# Minibinder variants against a Planctomycetia DUF218 domain-containing protein

Target sequence: MTILPKDLFCSDEAPQADAAIVCGSSDAEELQQRTAAAVQLLLAGKTGLLLLCAGGRGGSQTESDEATQMLSLAEQAGARSQQIISVPGAGEISEIARECGKLLKQDVRLSSIRSLWLVSSAWHMLRVRIVMKHRLPRQLKLFCHPTAAGITAANWMKQPRGRALAENEIRLIDKLLKNGYSLK

Starting binder, 72 residues: DDDDEEDFKRRGRRAARKLMRQLREALRRGGPGDREEIEDLAGIIEIFLRFQRRALSEEQVREMRRLLREAQ

Modelled complex:
């Protein structure tokens, strides 16, 4: 299976989804861009809940600087506290998927979710989709909502950082596919 | 499939009962210290009703709407 750099930049159109998973980042600019993109979905009426996923040690609680920044950014952009669920942190996508999977079973506000937006940086989207599809319940519909700013499909080749990110994402996805993950 | 659909509805109906009970009790207490809890629960119920309504009975939808009006 060959992944081309253009395949990384998944985007979906949907009228709405029941909630949105928002992937945190240690990069402050990306964190702001991802959070803003997620709040745009709320303001457009395309979702009712943001699951703000921030890094933390082994799924411990969300008191990292990243979690505080995400919450502040979401509220400044117009999200209300009832629209936000903090997800106990994990340093990588598979841990985020595990913790969100637990919340889908345990949190009353998420009891009947059938569809989710996946919100992350455009260059990150394919790997997020692959991991979430693998680890979340198979009946869930997953829609990609990448950031429009930063490294995108239109500019990744023009920047050394964009080229490095694309190469690394392809390498990581190839490893996932060899370990039984599916592109579909 | 039918089993997944029944589980979806069962979970939704149980969640709706829990949320409505919590809001009903907060409204019954109705003191100044309960106003924030009432507003929070009403917001949660409004979101649930808007995005997860398909798991609810029509009776539950009507009761949620009644509670939201009372909470205003």
């Amino acid at each position: 299976m060959t992944i081309l750099p253009k395949d990384l930049f998944c985007s979906d159109e949907a009228p709405q989804a029941d909630a949105a998973i928002v992937c945190g980042s240690s990069d402050a600019e990306e964190l702001q861009q991802r959070t803003a993109a997620a709040v745009q979905l709320l303001l457009a009426g395309k979702t009712g809940l943001l699951l703000l996923c921030a890094g933390g040690r082994g799924g411990s609680q969300t008191e990292s600087d990243e979690a505080t920044q995400m919450l502040s950014l979401a509220e400044q952009a117009g999200a209300r506290s009832q629209q936000i669920i903090s997800v106990p942190g994990a340093g990588e996508i598979s841990e985020i998927a595990r913790e969100c999977g637990k919340l889908l079973k345990q949190d009353v506000r998420l009891s009947s979710i059938r569809s989710l937006w996946l919100v992350s940086s455009a260059w990150h989207m394919l790997r997020v989709r692959i991991v979430m599809k693998h680890r979340l319940p198979r009946q869930l519909k997953l829609f990609c909502h990448p950031t429009a700013a930063g490294i995108t499909a239109a500019n990744w080749m023009k920047q050394p950082r964009g080229r490095a990110l694309a190469e690394n994402e392809i390498r990581l996805i190839d490893k996932l596919l060899k370990n039984g993950y599916s592109l579909k | 499939d039918d089993d997944d659909e029944e589980d979806f509805k069962r979970r939704g109906r149980r969640a709706a009962r829990k949320l409505m009970r919590q809001l009903r009790e907060a409204l019954r207490r109705g003191g100044p210290g309960d106003r924030e809890e009432i507003e929070d629960l009403a917001g949660i119920i409004e979101i649930f009703l808007r995005f997860q309504r398909r798991a609810l009975s029509e009776e539950q939808v009507r009761e949620m709407r009644r509670l939201l009006r009372e909470a205003q």

The site is mostly loop, including the target's Gln16 to Asp18, Gly45 to Gly48 and much of Val108 to Arg114, along with Leu49 on a strand and Gln82 and Gln83 on a helix. The binder meets it with its first two helices.

All structures and binding effects here are computed, not measured, and may be mistaken. Each variant carries swaps in the binder and is compared with the reference, the best design so far.

## 1. Positions 51, 55 and 72

With tryptophan in place of Phe51, leucine in place of Ala55 and arginine in place of Gln72, the complex is predicted to be far less stable. In the reference, Phe51 rests on the target's Gln16, Asp18, Thr47 and Gly48, Ala55 grazes target Ser112, and Gln72 makes no lasting contact. The variant has no reliable placement, so the cause is unclear, and the starting design remains the reference.

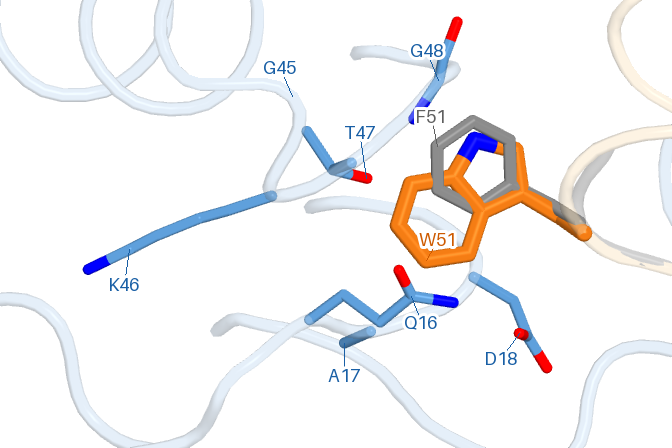
Tryptophan in place of Phe51, overlaid on the earlier pose near target Gln16 to Asp18 and Gly45 to Gly48, with the old side chain gray, the new one orange and target residues blue. Here and below, any dashes link polar atoms that lie close in one sampled model; the text counts only contacts that most of the models share.

## 2. Position 43

If the binder is given valine in place of Gly43, it is expected to bind much worse. Gly43, on helix 2, just brushes the target's Gln82. Valine branches close to the backbone and suits helices only modestly, so it may crowd this spot or strain the helix. It is dropped.

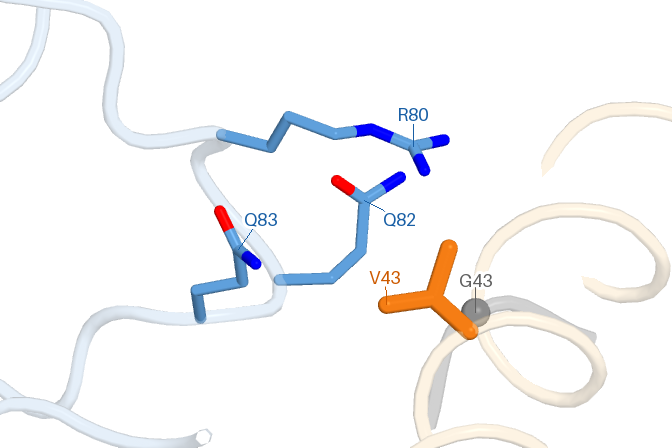
Valine in place of Gly43, near target Arg80, Gln82 and Gln83.

## 3. Position 54

The binder with leucine in place of Arg54 is a stronger predicted hit and becomes the reference. Arg54 forms a salt bridge with the target's Asp18, but also lies against the like-charged target Arg114. Leucine holds no steady target contact, while the binder's Lys18 now settles on target Val108. Relief of the repulsion plausibly outweighs the lost bridge.

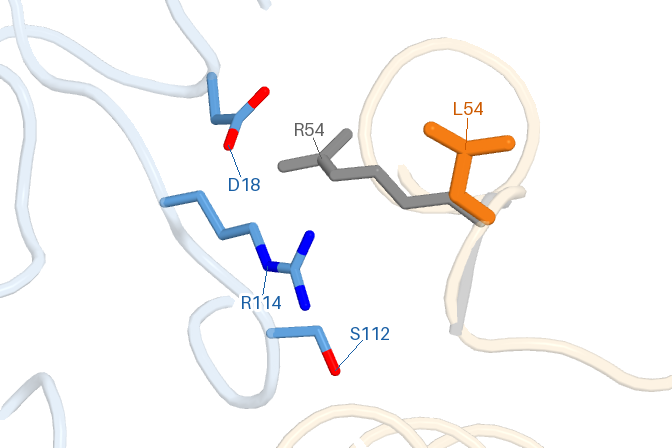
Leucine in place of Arg54, near target Asp18, Ser112 and Arg114.

## 4. Position 5

With alanine in place of Glu5, the modelled complex is far less stable. Glu5, on helix 1, pairs with the target's Arg114. Alanine has neither the charge nor the reach for that salt bridge, which may help anchor this reference. Glu5 stays.

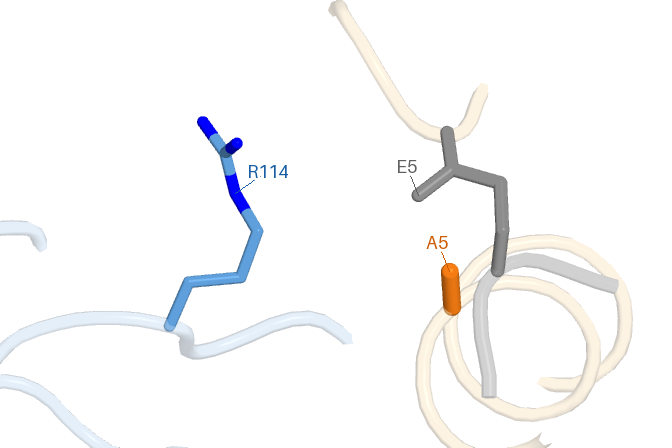
Alanine in place of Glu5, near target Arg114.

## 5. Positions 12, 15 and 48

Given leucine in place of Gly12, isoleucine in place of Ala15 and glutamine in place of Phe48, the binder is predicted to bind much worse. Gly12 sits close enough for a backbone hydrogen bond to the target's Ser112, while Ala15 and Phe48 lightly touch the same loop around Val108. Added bulk may push helix 1 away, or losing the ring may loosen the binder's own packing. None of the swaps is kept.

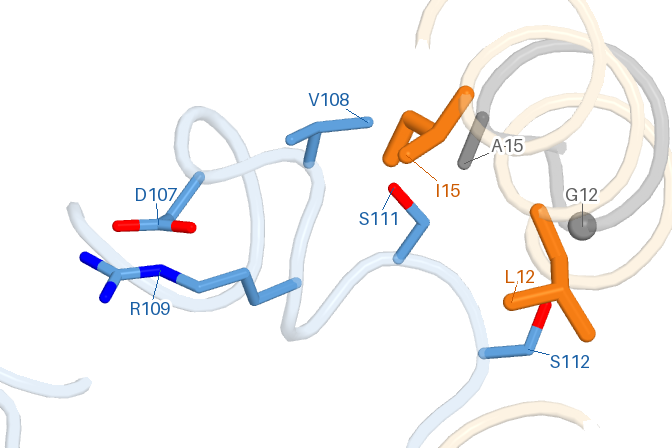
Leucine in place of Gly12 and isoleucine in place of Ala15, overlaid on the earlier pose near target Val108, Arg109, Ser111 and Ser112.

## 6. Positions 44 and 51

The binder with alanine in place of Ile44 and asparagine in place of Phe51 is a far weaker predicted hit. Ile44 lies against the target's Gln82 and Arg109, and Phe51 covers the patch around target Thr47. Both replacements give up nonpolar surface, probably leaving helix 2 with too little grip. The reference stands.

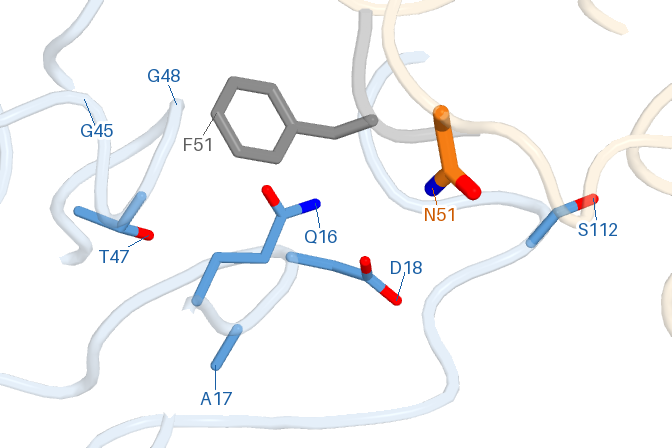
Asparagine in place of Phe51, overlaid on the earlier pose near target Gln16, Asp18, Thr47 and Gly48.

## 7. Positions 11 and 19

With isoleucine in place of Arg11 and phenylalanine in place of Leu19, the complex is predicted to be much less stable. Arg11 hydrogen-bonds to the backbone of the target's Ser111, which an isoleucine side chain cannot do. Leu19 nestles against target Val108, where a rigid ring may fit poorly. Either swap could be responsible, and both are discarded.

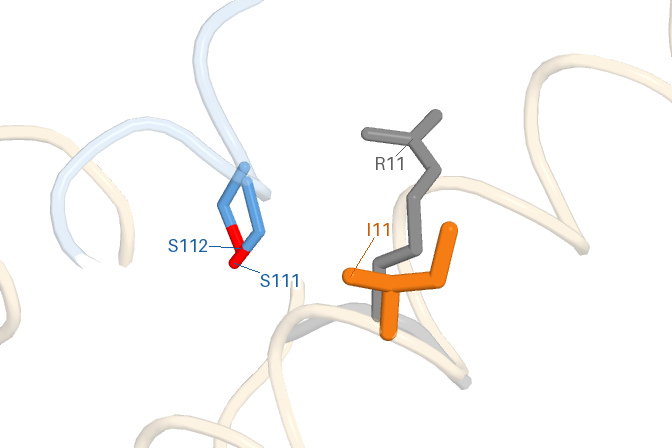
Isoleucine in place of Arg11, near target Ser111 and Ser112.

## 8. Position 65

If the binder is given glutamate in place of Arg65, it is expected to bind about as well as before. Neither side chain makes a lasting target contact from this spot on helix 3, which probably explains why the charge reversal is tolerated. The reference keeps Arg65.

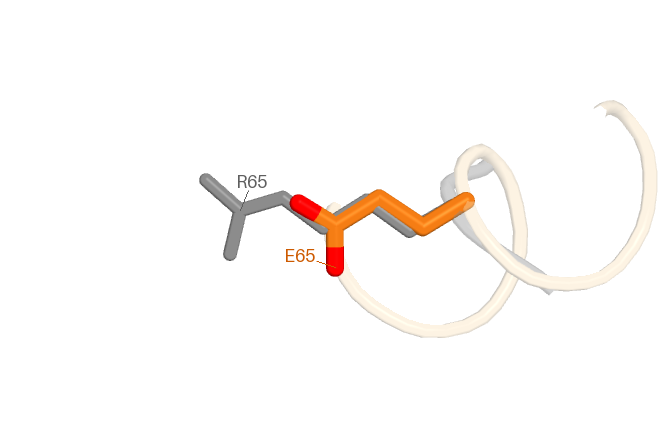
Glutamate in place of Arg65, with no target residue close enough to draw.

## 9. Positions 48 and 51

The binder with isoleucine in place of Phe48 and tyrosine in place of Phe51 is a much weaker predicted hit. Phe48 only skims the target's Val108 and Arg109, so it may matter more to the binder's fold. Tyrosine keeps the ring at 51 but adds a hydroxyl that could be buried without a partner. The effects cannot be separated, and neither swap is kept.

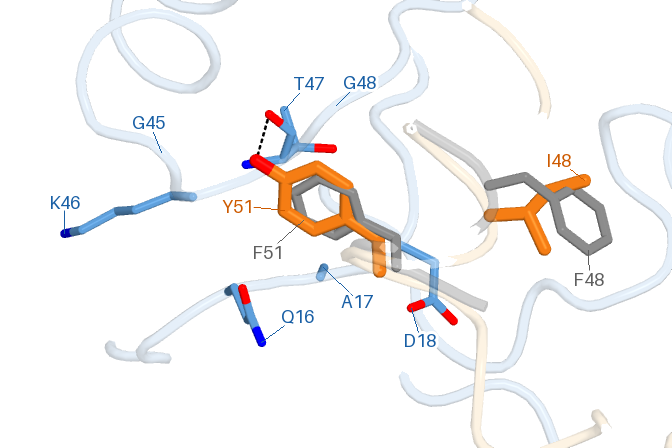
Isoleucine in place of Phe48 and tyrosine in place of Phe51, with target Gln16 to Asp18 and Gly45 to Gly48.

## 10. Positions 8, 51 and 52

With tyrosine in place of Phe8, leucine in place of Phe51 and tryptophan in place of Gln52, the modelled complex is far less stable. Phe8 rests on the target's Ser112 and Arg114, and Gln52 hydrogen-bonds to the backbone of target Arg109 and Ser112. Tryptophan may be too bulky for that polar niche, and leucine lacks the flat face of Phe51. With no dependable pose these remain guesses, and the reference is unchanged.

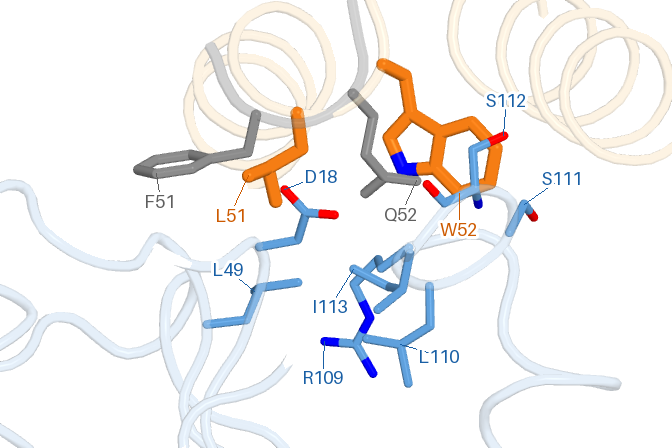
Leucine in place of Phe51 and tryptophan in place of Gln52, overlaid on the earlier pose near target Asp18, Leu49 and Arg109 to Ile113.

## 11. Positions 22 and 51

Given methionine in place of Gln22 and tryptophan in place of Phe51, the binder is predicted to bind better, and both swaps enter the reference. Trp51 keeps phenylalanine's contacts and extends to the target's Ala17, Gly45 and Lys46. A broad ring suits this patch, where glycines leave backbone accessible. Position 22 has no steady target contact before or after, so tryptophan is the likelier contributor, though it is not tested alone. Its poor showing in variant 1 may reflect its companions there.

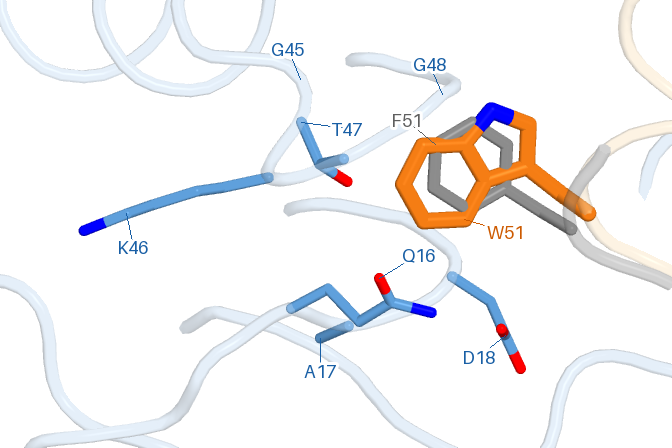
Tryptophan in place of Phe51, near target Gln16 to Asp18 and Gly45 to Gly48.

## 12. Positions 5 and 48

The binder with glutamine in place of Glu5 and tyrosine in place of Phe48 is a far weaker predicted hit. Glutamine has glutamate's length but no charge for the salt bridge to the target's Arg114, echoing variant 4. Tyrosine also adds polarity near target Val108 and may share the blame. Both are dropped.

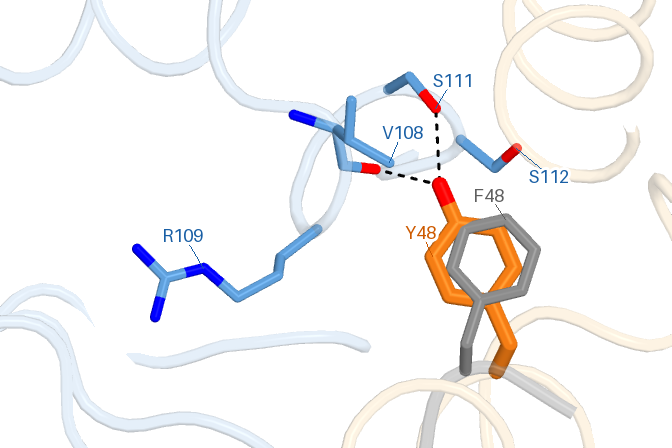
Tyrosine in place of Phe48, near target Val108, Arg109, Ser111 and Ser112.

## 13. Positions 18, 43 and 58

With glutamine in place of Lys18, valine in place of Gly43 and proline in place of Glu58, the complex is predicted to be much less stable. Lys18 leans on the target's Val108, while Glu58, on helix 3, has no regular target partner. Valine beside target Gln82 is the main suspect, since it causes a large predicted loss alone in variant 2. The reference stands.

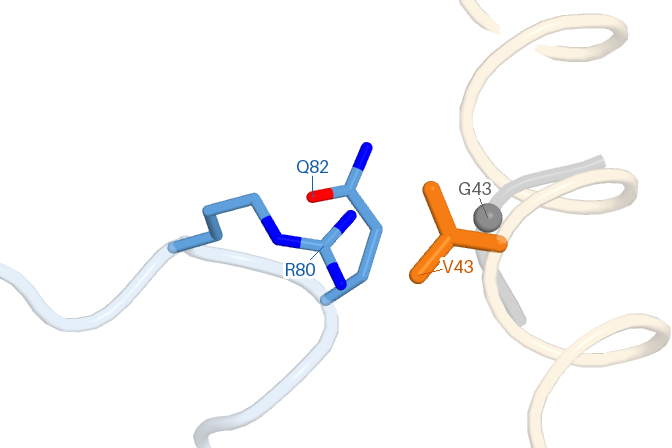
Valine in place of Gly43, overlaid on the earlier pose near target Arg80 and Gln82.

## 14. Positions 14, 18 and 55

Given lysine in place of Arg14, glutamine in place of Lys18 and leucine in place of Ala55, the binder is expected to bind far worse. The swap at 14 is conservative and involves no steady target contact. The others alter the packing on the target's Val108 and add bulk beside target Ser112. No convincing pose emerges to tell them apart, and none is kept.

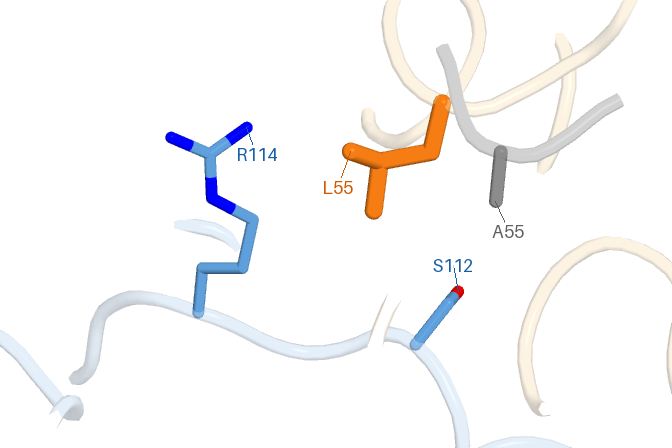
Leucine in place of Ala55, near target Ser112 and Arg114.

## 15. Position 55

The binder with only leucine in place of Ala55 is a much weaker predicted hit. Alanine just reaches the target's Ser112, and with the surrounding backbone as it is, leucine may lack room. This could also account for variants 1 and 14. The reference keeps Ala55.

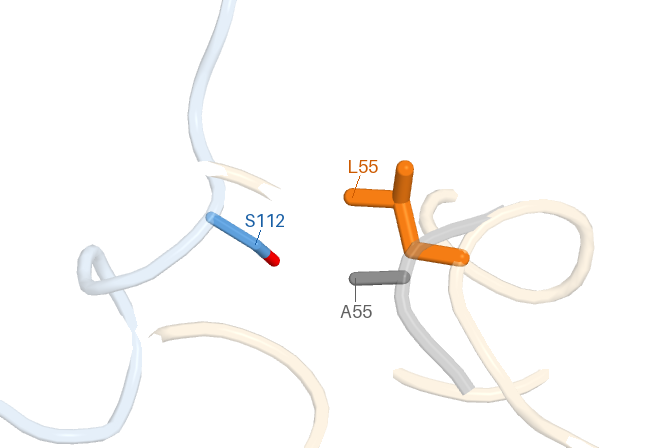
Leucine in place of Ala55, near target Ser112.

## 16. Positions 18, 54 and 55

With glutamine in place of Lys18, proline in place of Leu54 and leucine in place of Ala55, the complex is predicted to be more stable, and this becomes the reference. Gln18 keeps the contact with the target's Val108. Leu55 now lies against target Arg114, which Pro54 grazes.

Other contacts shift too. The binder's Phe8 loses its hydrogen bond and packing with target Ser112 and gains target Gln139, while the binder's Arg11 and Gln52 form new contacts with Ser112. The salt bridge from the binder's Glu5 disappears, so it is not essential in this arrangement.

Gln18 and Leu55 also appear together in variant 14, which points to proline as the enabling swap. It may reshape the end of helix 2 and make room for leucine, though no variant isolates it.

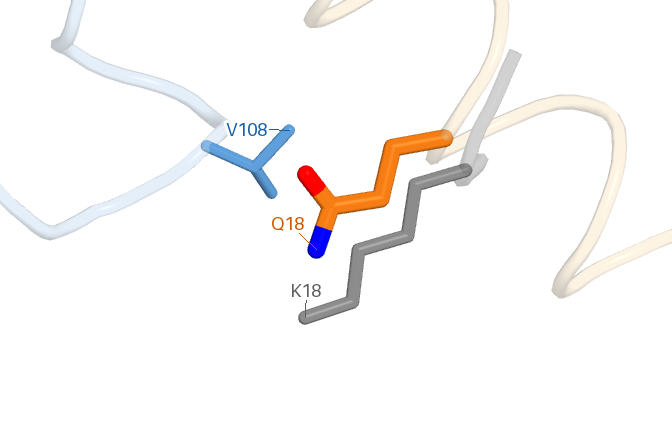
Glutamine in place of Lys18, near target Val108.

## The best design

Variant 16 is the best overall, with a confidently modelled interface and far better predicted binding than the start. It carries Gln18, Met22, Trp51, Pro54 and Leu55.

Final sequence: DDDDEEDFKRRGRRAARQLMRMLREALRRGGPGDREEIEDLAGIIEIFLRWQRPLLSEEQVREMRRLLREAQ

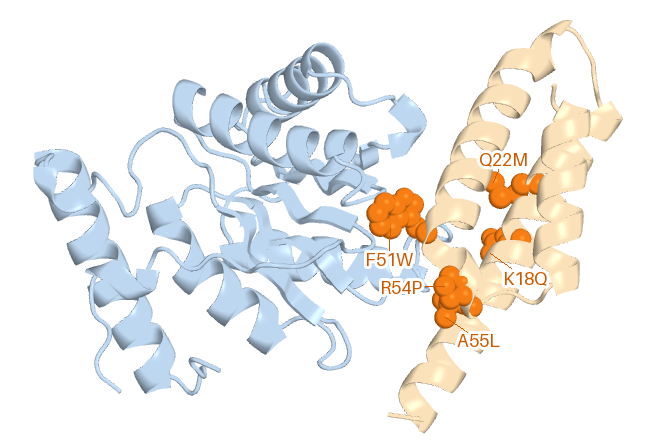
The whole final complex, with the target pale blue, the binder pale orange and side chains that differ from the start as orange spheres.

## What this target wants

On the binder's helix 2, the predictions favor a broad aromatic at 51, with tryptophan covering the target's loops around Ala17 and Thr47. Nonpolar Ile44 and Ile47 pack around target Gln82, and polar Gln52 hydrogen-bonds to target Ser112. On helix 1, the best model has Phe8 on target Arg114 and Gln139, Arg11 bonding to the backbone of target Ser111, and Ala15, Gln18 and Leu19 packed on target Val108.

Near target Arg114, the predictions favor an uncharged residue over arginine at binder position 54, and leucine at 55 only in the variant that also has Pro54. They argue against valine at 43 and for keeping Glu5, at least where it forms its salt bridge. Gly12 and Phe48 are also safest left alone, although their replacements fare poorly only in combinations, so the evidence there is weaker.